Reshaping a minibinder against an archaeal Lrp/AsnC regulator

The target, an archaeal Lrp/AsnC family transcriptional regulator or one domain of it, has the sequence: MARGFVLIDVEPGKEMEAFRGFKRVKGVVEATPLLGDIDFLLIVEAETANDIAKIVINHIRKVVGVVSTKTLVEDEFLKHFEDLI

The starting design, an 80-residue minibinder, is: RRYTIRIPASDSEAEAERQARQIMARIIRAVGNRALYAGAAVDDDGKRSLALIARVDGRLILVEVYRDGDEIVIEVTLLQ

The site centres on the target strand from V67 to E74, where the binder's second strand pairs. Nearby, the target exposes hydrophobic F5, L7, L34, I38 and L72 and charged R61 and K70. All structures and binding effects described here are computed, and none is measured. Each round mutates the best design so far, the parent sequence, and is judged against it.

The first round changes A to S at position 41, D to N at 43, L to K at 78 and L to I at 79. Binder A41 rests on target K70 and L72, and D43 on K70; binder L78 grazes target G36 and D37, while L79 contacts L34 and I38 and hydrogen-bonds to the target backbone. The result is a large predicted loss. No reliable complex emerges, and no single mutation can be blamed.

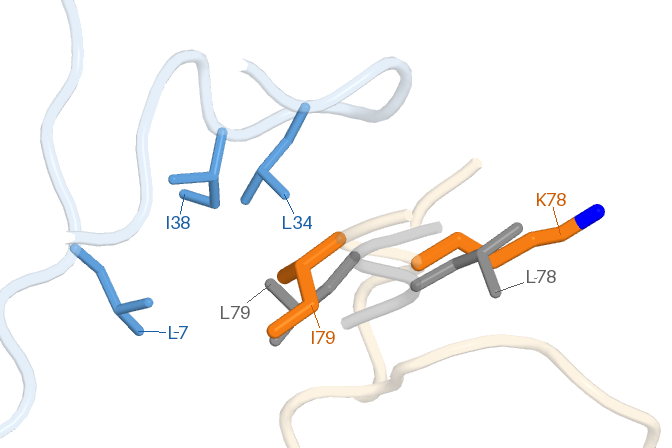
Binder mutations L79I and L78K near target L7, L34 and I38, with old side chains gray, new ones orange and target residues blue. In every panel, a dashed line is a polar contact in that particular model; a bond that most other predictions lack is treated as absent in the text.

Round two changes I to L at position 28, a helix residue that brushes target E82. The score is essentially unchanged. Leucine settles against target F81, but the similar side chains seem interchangeable, and the parent stays.

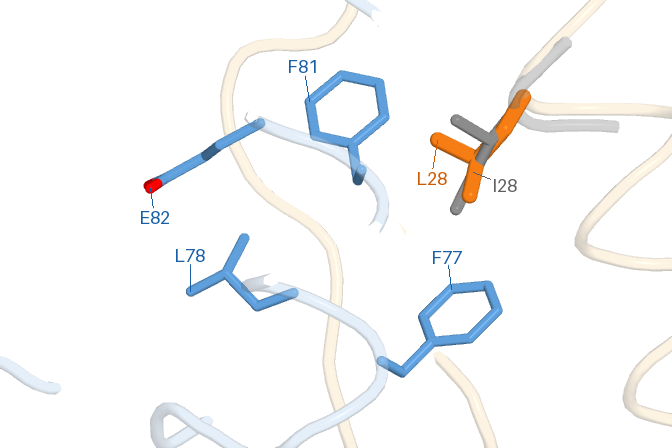
I28L beside target F77, L78, F81 and E82.

Next comes L to F at position 62, in the fourth strand, where leucine touches target L7. The variant ranks better and becomes the parent sequence. Phenylalanine keeps L7 and reaches target K70 and L72, while binder I53 gains target F5. The broader ring probably covers more nonpolar surface, outweighing backbone hydrogen bonds lost at binder R1 and D44.

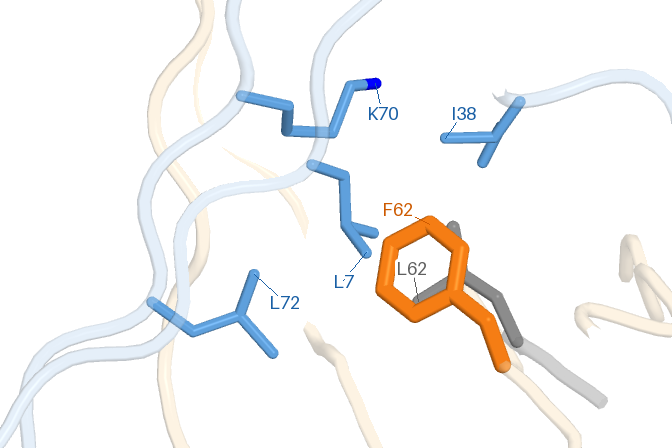
L62F among target L7, I38, K70 and L72.

Round four combines I to L at position 28, A to P at 38, A to I at 40 and V to T at 42. In this parent, I28 lies on target F81, A38 skims target L78, A40 lightly touches target T71 through V73, and V42 pairs with the backbone of target T71. Together they bring a predicted gain, and all are carried forward. P38 meets target L78 and K79 and makes a backbone hydrogen bond to D75; I40 bonds to the V73 backbone and leans on D75. T42 preserves its pairing, while L28 makes only light contact. A firmer, longer strand pairing may be responsible, though this round cannot apportion credit.

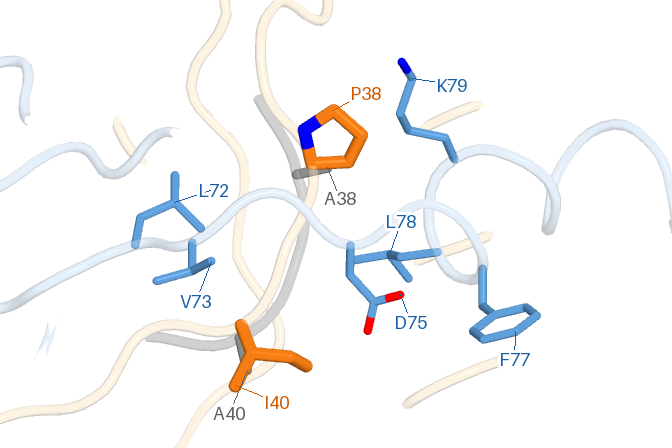
A40I and A38P with target L72, V73, D75, F77, L78 and K79.

In round five the mutation is Y to V at position 37, a loop residue lying on target F5 and E74. It ranks about level and is not adopted. Valine keeps both contacts and adds target L72, suggesting that a ring is dispensable here.

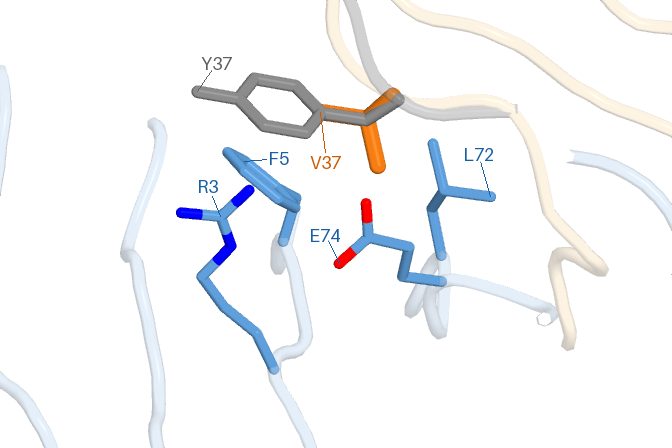
Y37V near target R3, F5, L72 and E74.

Round six tries F to M at position 62, whose ring spans target L7, K70 and L72. This design is inferior by the score. Methionine holds both leucines but loses K70. Like the original leucine, it probably lacks the breadth to cover the whole patch.

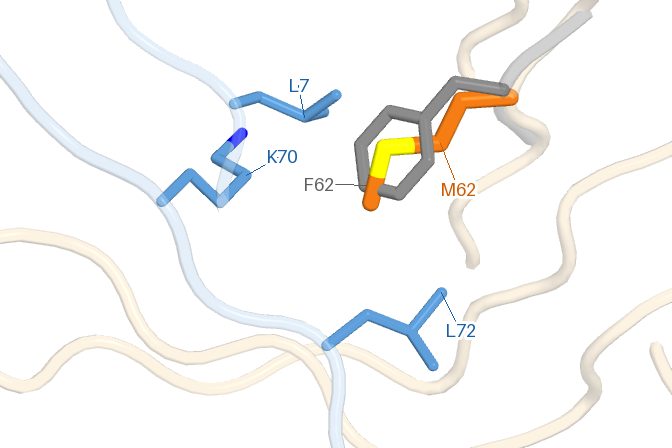
F62M facing target L7, K70 and L72.

Round seven changes I to A at position 40, which pairs with target V73 and contacts D75. A predicted loss follows. The backbone bond survives, but the D75 contact disappears. This isolates a contribution from the isoleucine of round four, plausibly through both packing and the preference of beta-branched residues for strands.

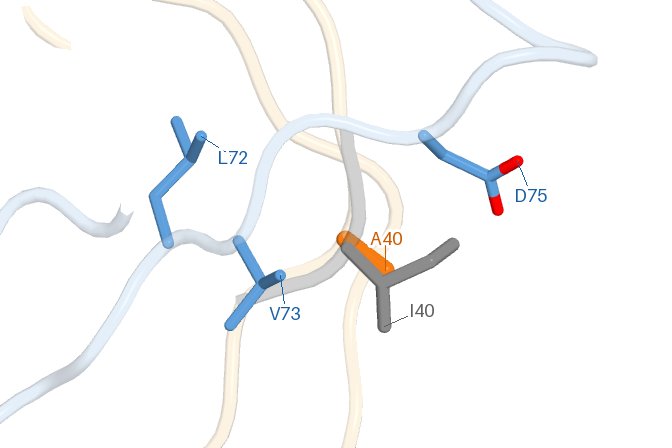
I40A alongside target L72, V73 and D75.

Round eight makes R to S at position 29, A to D at 51, E to N at 64 and Q to K at 80. R29 grazes target E82 and I85, A51 grazes target L72 and L78, E64 forms a salt bridge with target K70, and Q80 touches target L34. The variant ranks far worse, with no dependable binding arrangement. Removing the salt bridge and placing a charge near leucines are both possible causes.

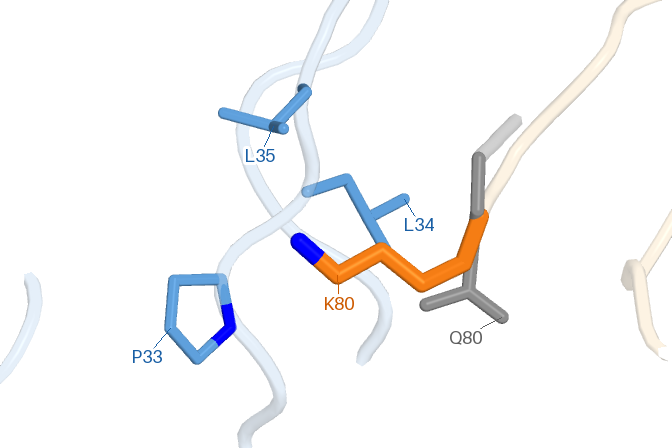
Q80K next to target P33, L34 and L35.

Round nine introduces S to E at position 49, where serine has no consistent target contact. It ranks worse. The glutamate does form a salt bridge with target K70, but binder E64 stops packing against that lysine and F62 loses target L72. The added partner apparently disturbs a more useful arrangement.

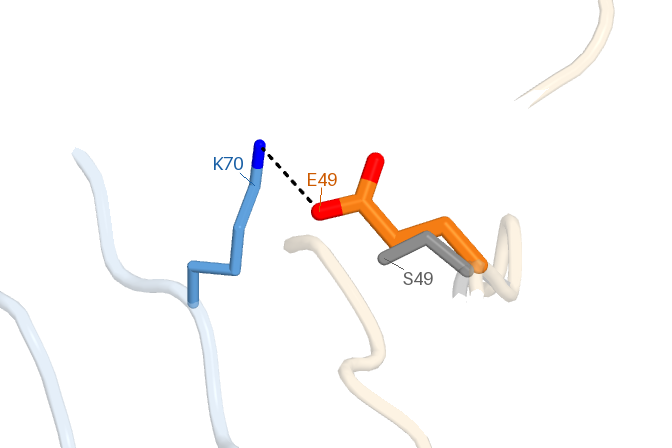
S49E and target K70.

Round ten changes A to M at position 41, A to H at 51, E to D at 64 and L to F at 79. A41 sits against target K70 and L72, A51 skims target L72 and L78, E64 pairs with K70, and binder L79 contacts target L7, L34 and I38. The predicted loss is large, and the binder cannot be placed with confidence. Crowding by the enlarged side chains is plausible, as is the shorter acid's reduced reach.

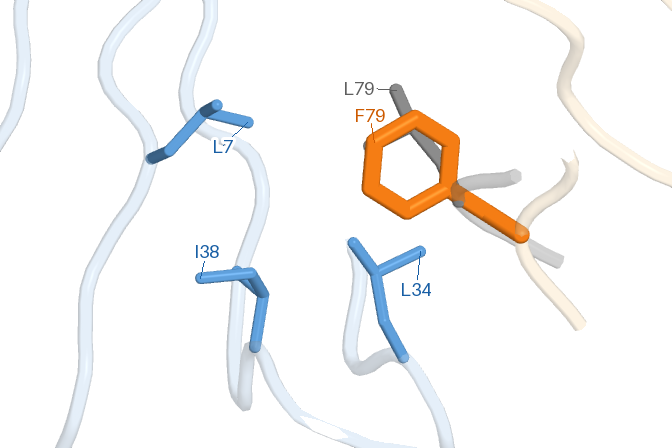
L79F against target L7, L34 and I38.

The mutation in round eleven is T to N at position 42, whose backbone bonds to target T71. By the score it is inferior. That bond persists, while in the binder's helix R21 gains target L84 and A25 loses target F81. The local contacts do not explain the result, although asparagine generally suits strands less well than threonine or valine.

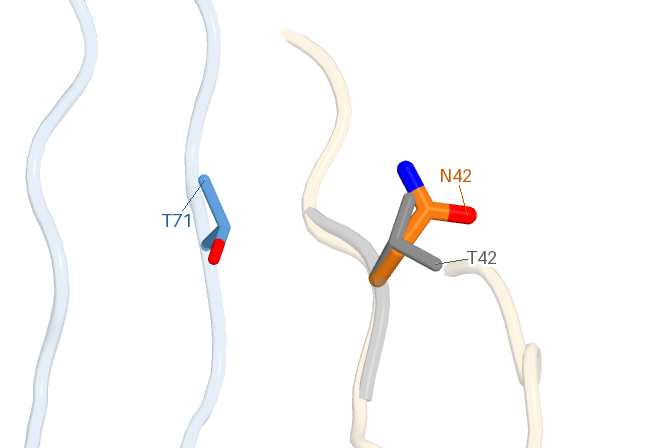
T42N opposite target T71.

Round twelve tests Y to K at position 37, again replacing the contacts with target F5 and E74. The outcome is a predicted loss. Lysine leaves F5 and only brushes E74, forming no salt bridge. Since tyrosine and valine both touch F5, losing that nonpolar contact is a likely cause.

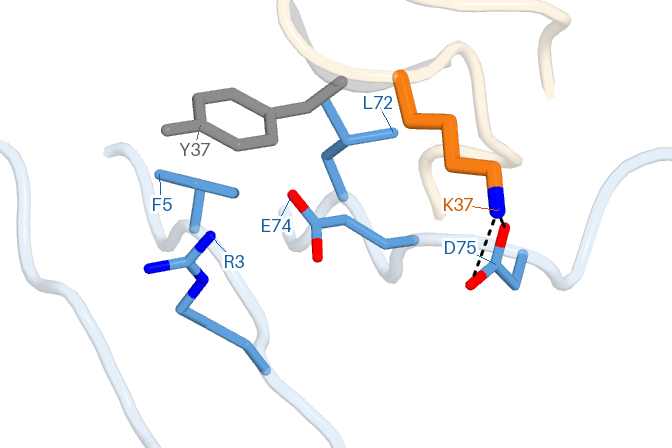
Y37K with target R3, F5, L72, E74 and D75.

Round thirteen changes A to N at position 41, tucked against target K70 and L72. This single mutation ranks far worse. Asparagine hydrogen-bonds to the target T71 backbone and binder D43 gains a salt bridge to K70, but the alanine's contacts vanish, and neither F62 nor E64 still packs on K70. The position seems to need a small nonpolar residue, which may also help explain rounds one and ten.

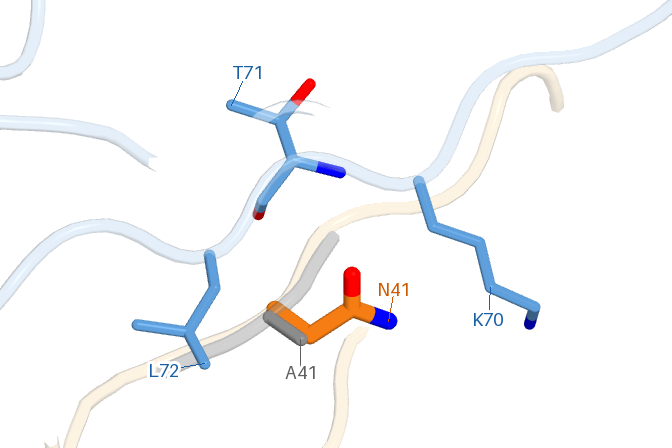
A41N beside target K70, T71 and L72.

Round fourteen brings together R to I at position 2, Y to F at 37, A to K at 41 and A to R at 51. R2 grazes target D37 and I38, binder Y37 lies on target F5 and E74, A41 contacts target K70 and L72, and A51 skims target L72 and L78. The design is markedly inferior by the score and yields no trustworthy complex. Long, positive side chains near K70 could crowd and repel it, but their effects are not isolated.

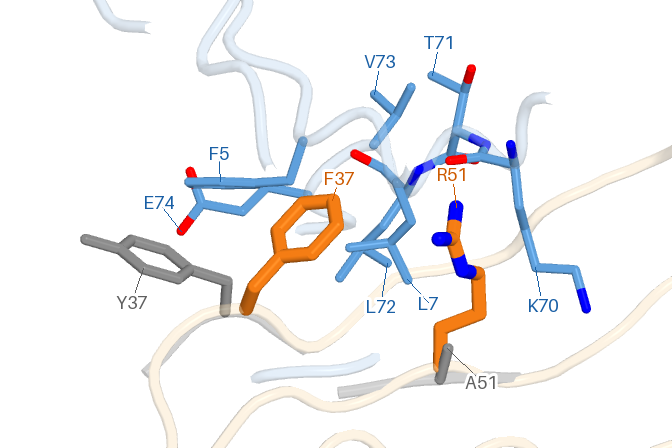
Y37F and A51R, laid onto the earlier design's pose, with target F5, L7 and K70 through E74.

Round fifteen makes E to Q at position 64, the salt-bridge partner of target K70. It gives a predicted loss. Glutamine still touches and hydrogen-bonds to the lysine, so the missing negative charge is the probable reason.

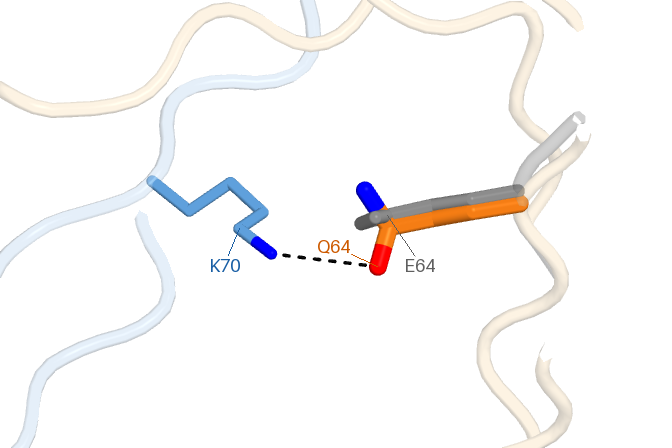
E64Q facing target K70.

Round sixteen changes I to M at position 53, a third-strand residue resting on target F5 and L72. The variant is superior by the score and becomes the parent sequence. Methionine touches the same residues, and binder P38 loses target L78. The contacts alone do not explain the gain; a flexible, unbranched chain may simply fit better.

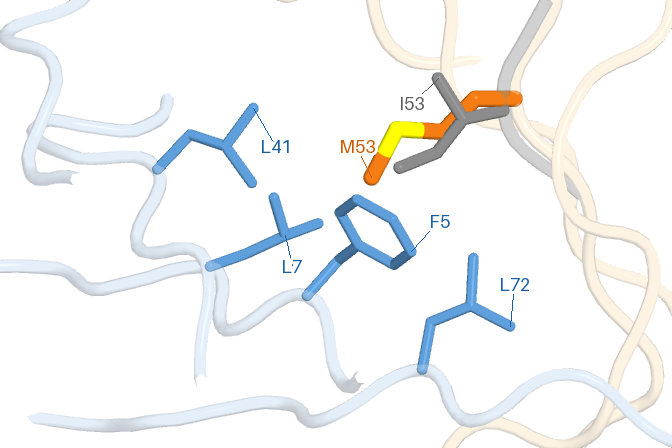
I53M among target F5, L7, L41 and L72.

Round seventeen tries Y to F at position 37, where tyrosine still meets target F5 and E74. The design ranks worse. Phenylalanine keeps both contacts; binder P38 regains target L78 and M53 reaches target L41, but I40 loses target D75. Because valine was tolerated in the previous parent, the missing hydroxyl is an insufficient explanation, and a shift in neighbouring packing may matter.

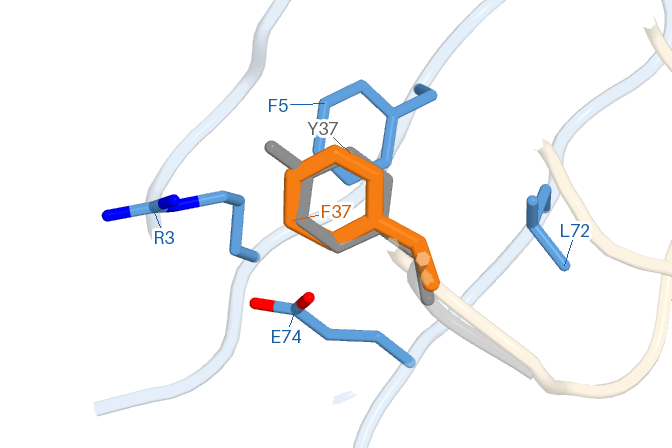
Y37F near target R3, F5, L72 and E74.

Round eighteen combines G to A at position 39, A to Q at 41, D to T at 44 and M to I at 53. G39 lightly touches target L72 through D75 and L78, A41 contacts target K70, and M53 covers target F5 and L72. D44 touches target S68, forms a salt bridge with R61 and hydrogen-bonds to T69. A large predicted loss results, without a credible binding arrangement. Enlarging position 41 and undoing M53 are suspect from earlier rounds, and removing the aspartate may add to the cost.

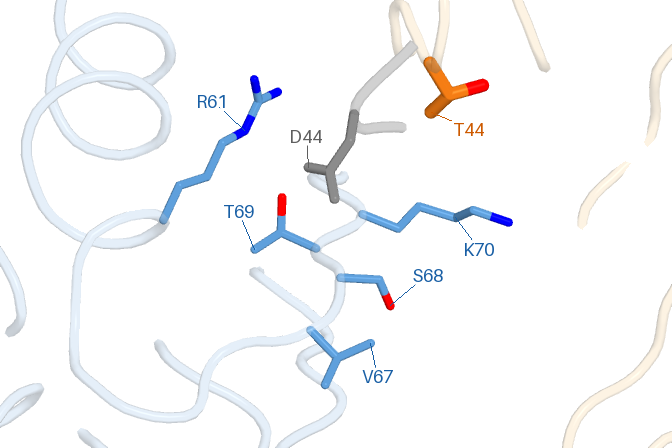
D44T, laid onto the earlier design's pose, with target R61 and V67 through K70.

Round nineteen makes G to S at position 39, D to A at 43, F to A at 62 and L to F at 78. G39 skims the target around L72 through D75, D43 grazes target R61, T69 and K70, F62 spans target L7, K70 and L72, and binder L78 brushes target G36 and D37. The variant ranks far worse. S39 now presses on target L72 and V73, while A43 and F78 make only glancing contact. A62 scarcely reaches L7, and M53 loses L72. Removing the ring probably contributes, although the mutations cannot be separated.

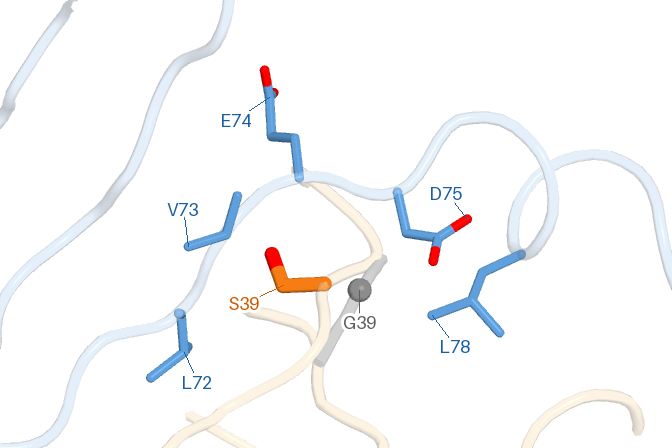
G39S beside target L72 through D75 and L78.

The best design overall is that of round sixteen, which ranks far better than the start and has a confidently predicted interface. It carries L28, P38, I40, T42, M53 and F62: RRYTIRIPASDSEAEAERQARQIMARILRAVGNRALYPGIATDDDGKRSLALMARVDGRLIFVEVYRDGDEIVIEVTLLQ

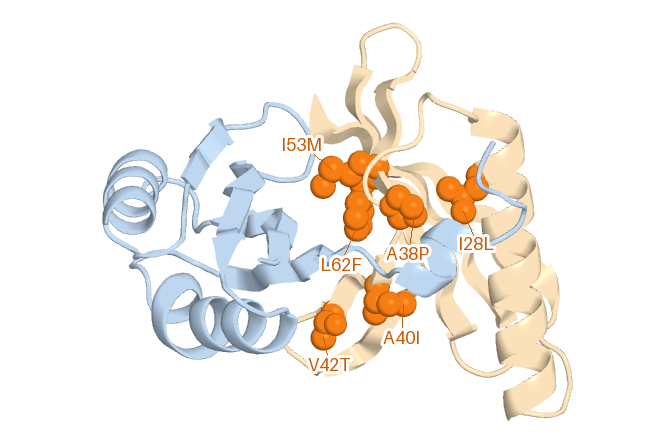
The final complex, with the target pale blue, the binder pale orange and side chains that differ from the start as orange spheres.

The predictions favor a binder that pairs its backbone with target T71, V73 and D75, using isoleucine at position 40, a strand-friendly residue such as threonine at 42, and alanine at 41. Beside this strand, they favor phenylalanine at 62 across target L7, K70 and L72, methionine at 53 over F5 and L72, and tyrosine or possibly valine at 37 against F5. Glutamate at 64 is preferred opposite target K70. Binder D44, at target R61 and T69, and binder L79, at target L7, L34 and I38, also carry the modelled interface, though neither is tested alone. The changes to avoid are larger or polar residues at 41, smaller ones at 40 or 62, asparagine at 42, lysine or phenylalanine at 37, neutralizing 64, and adding an acid at 49 that disturbs the packing around target K70.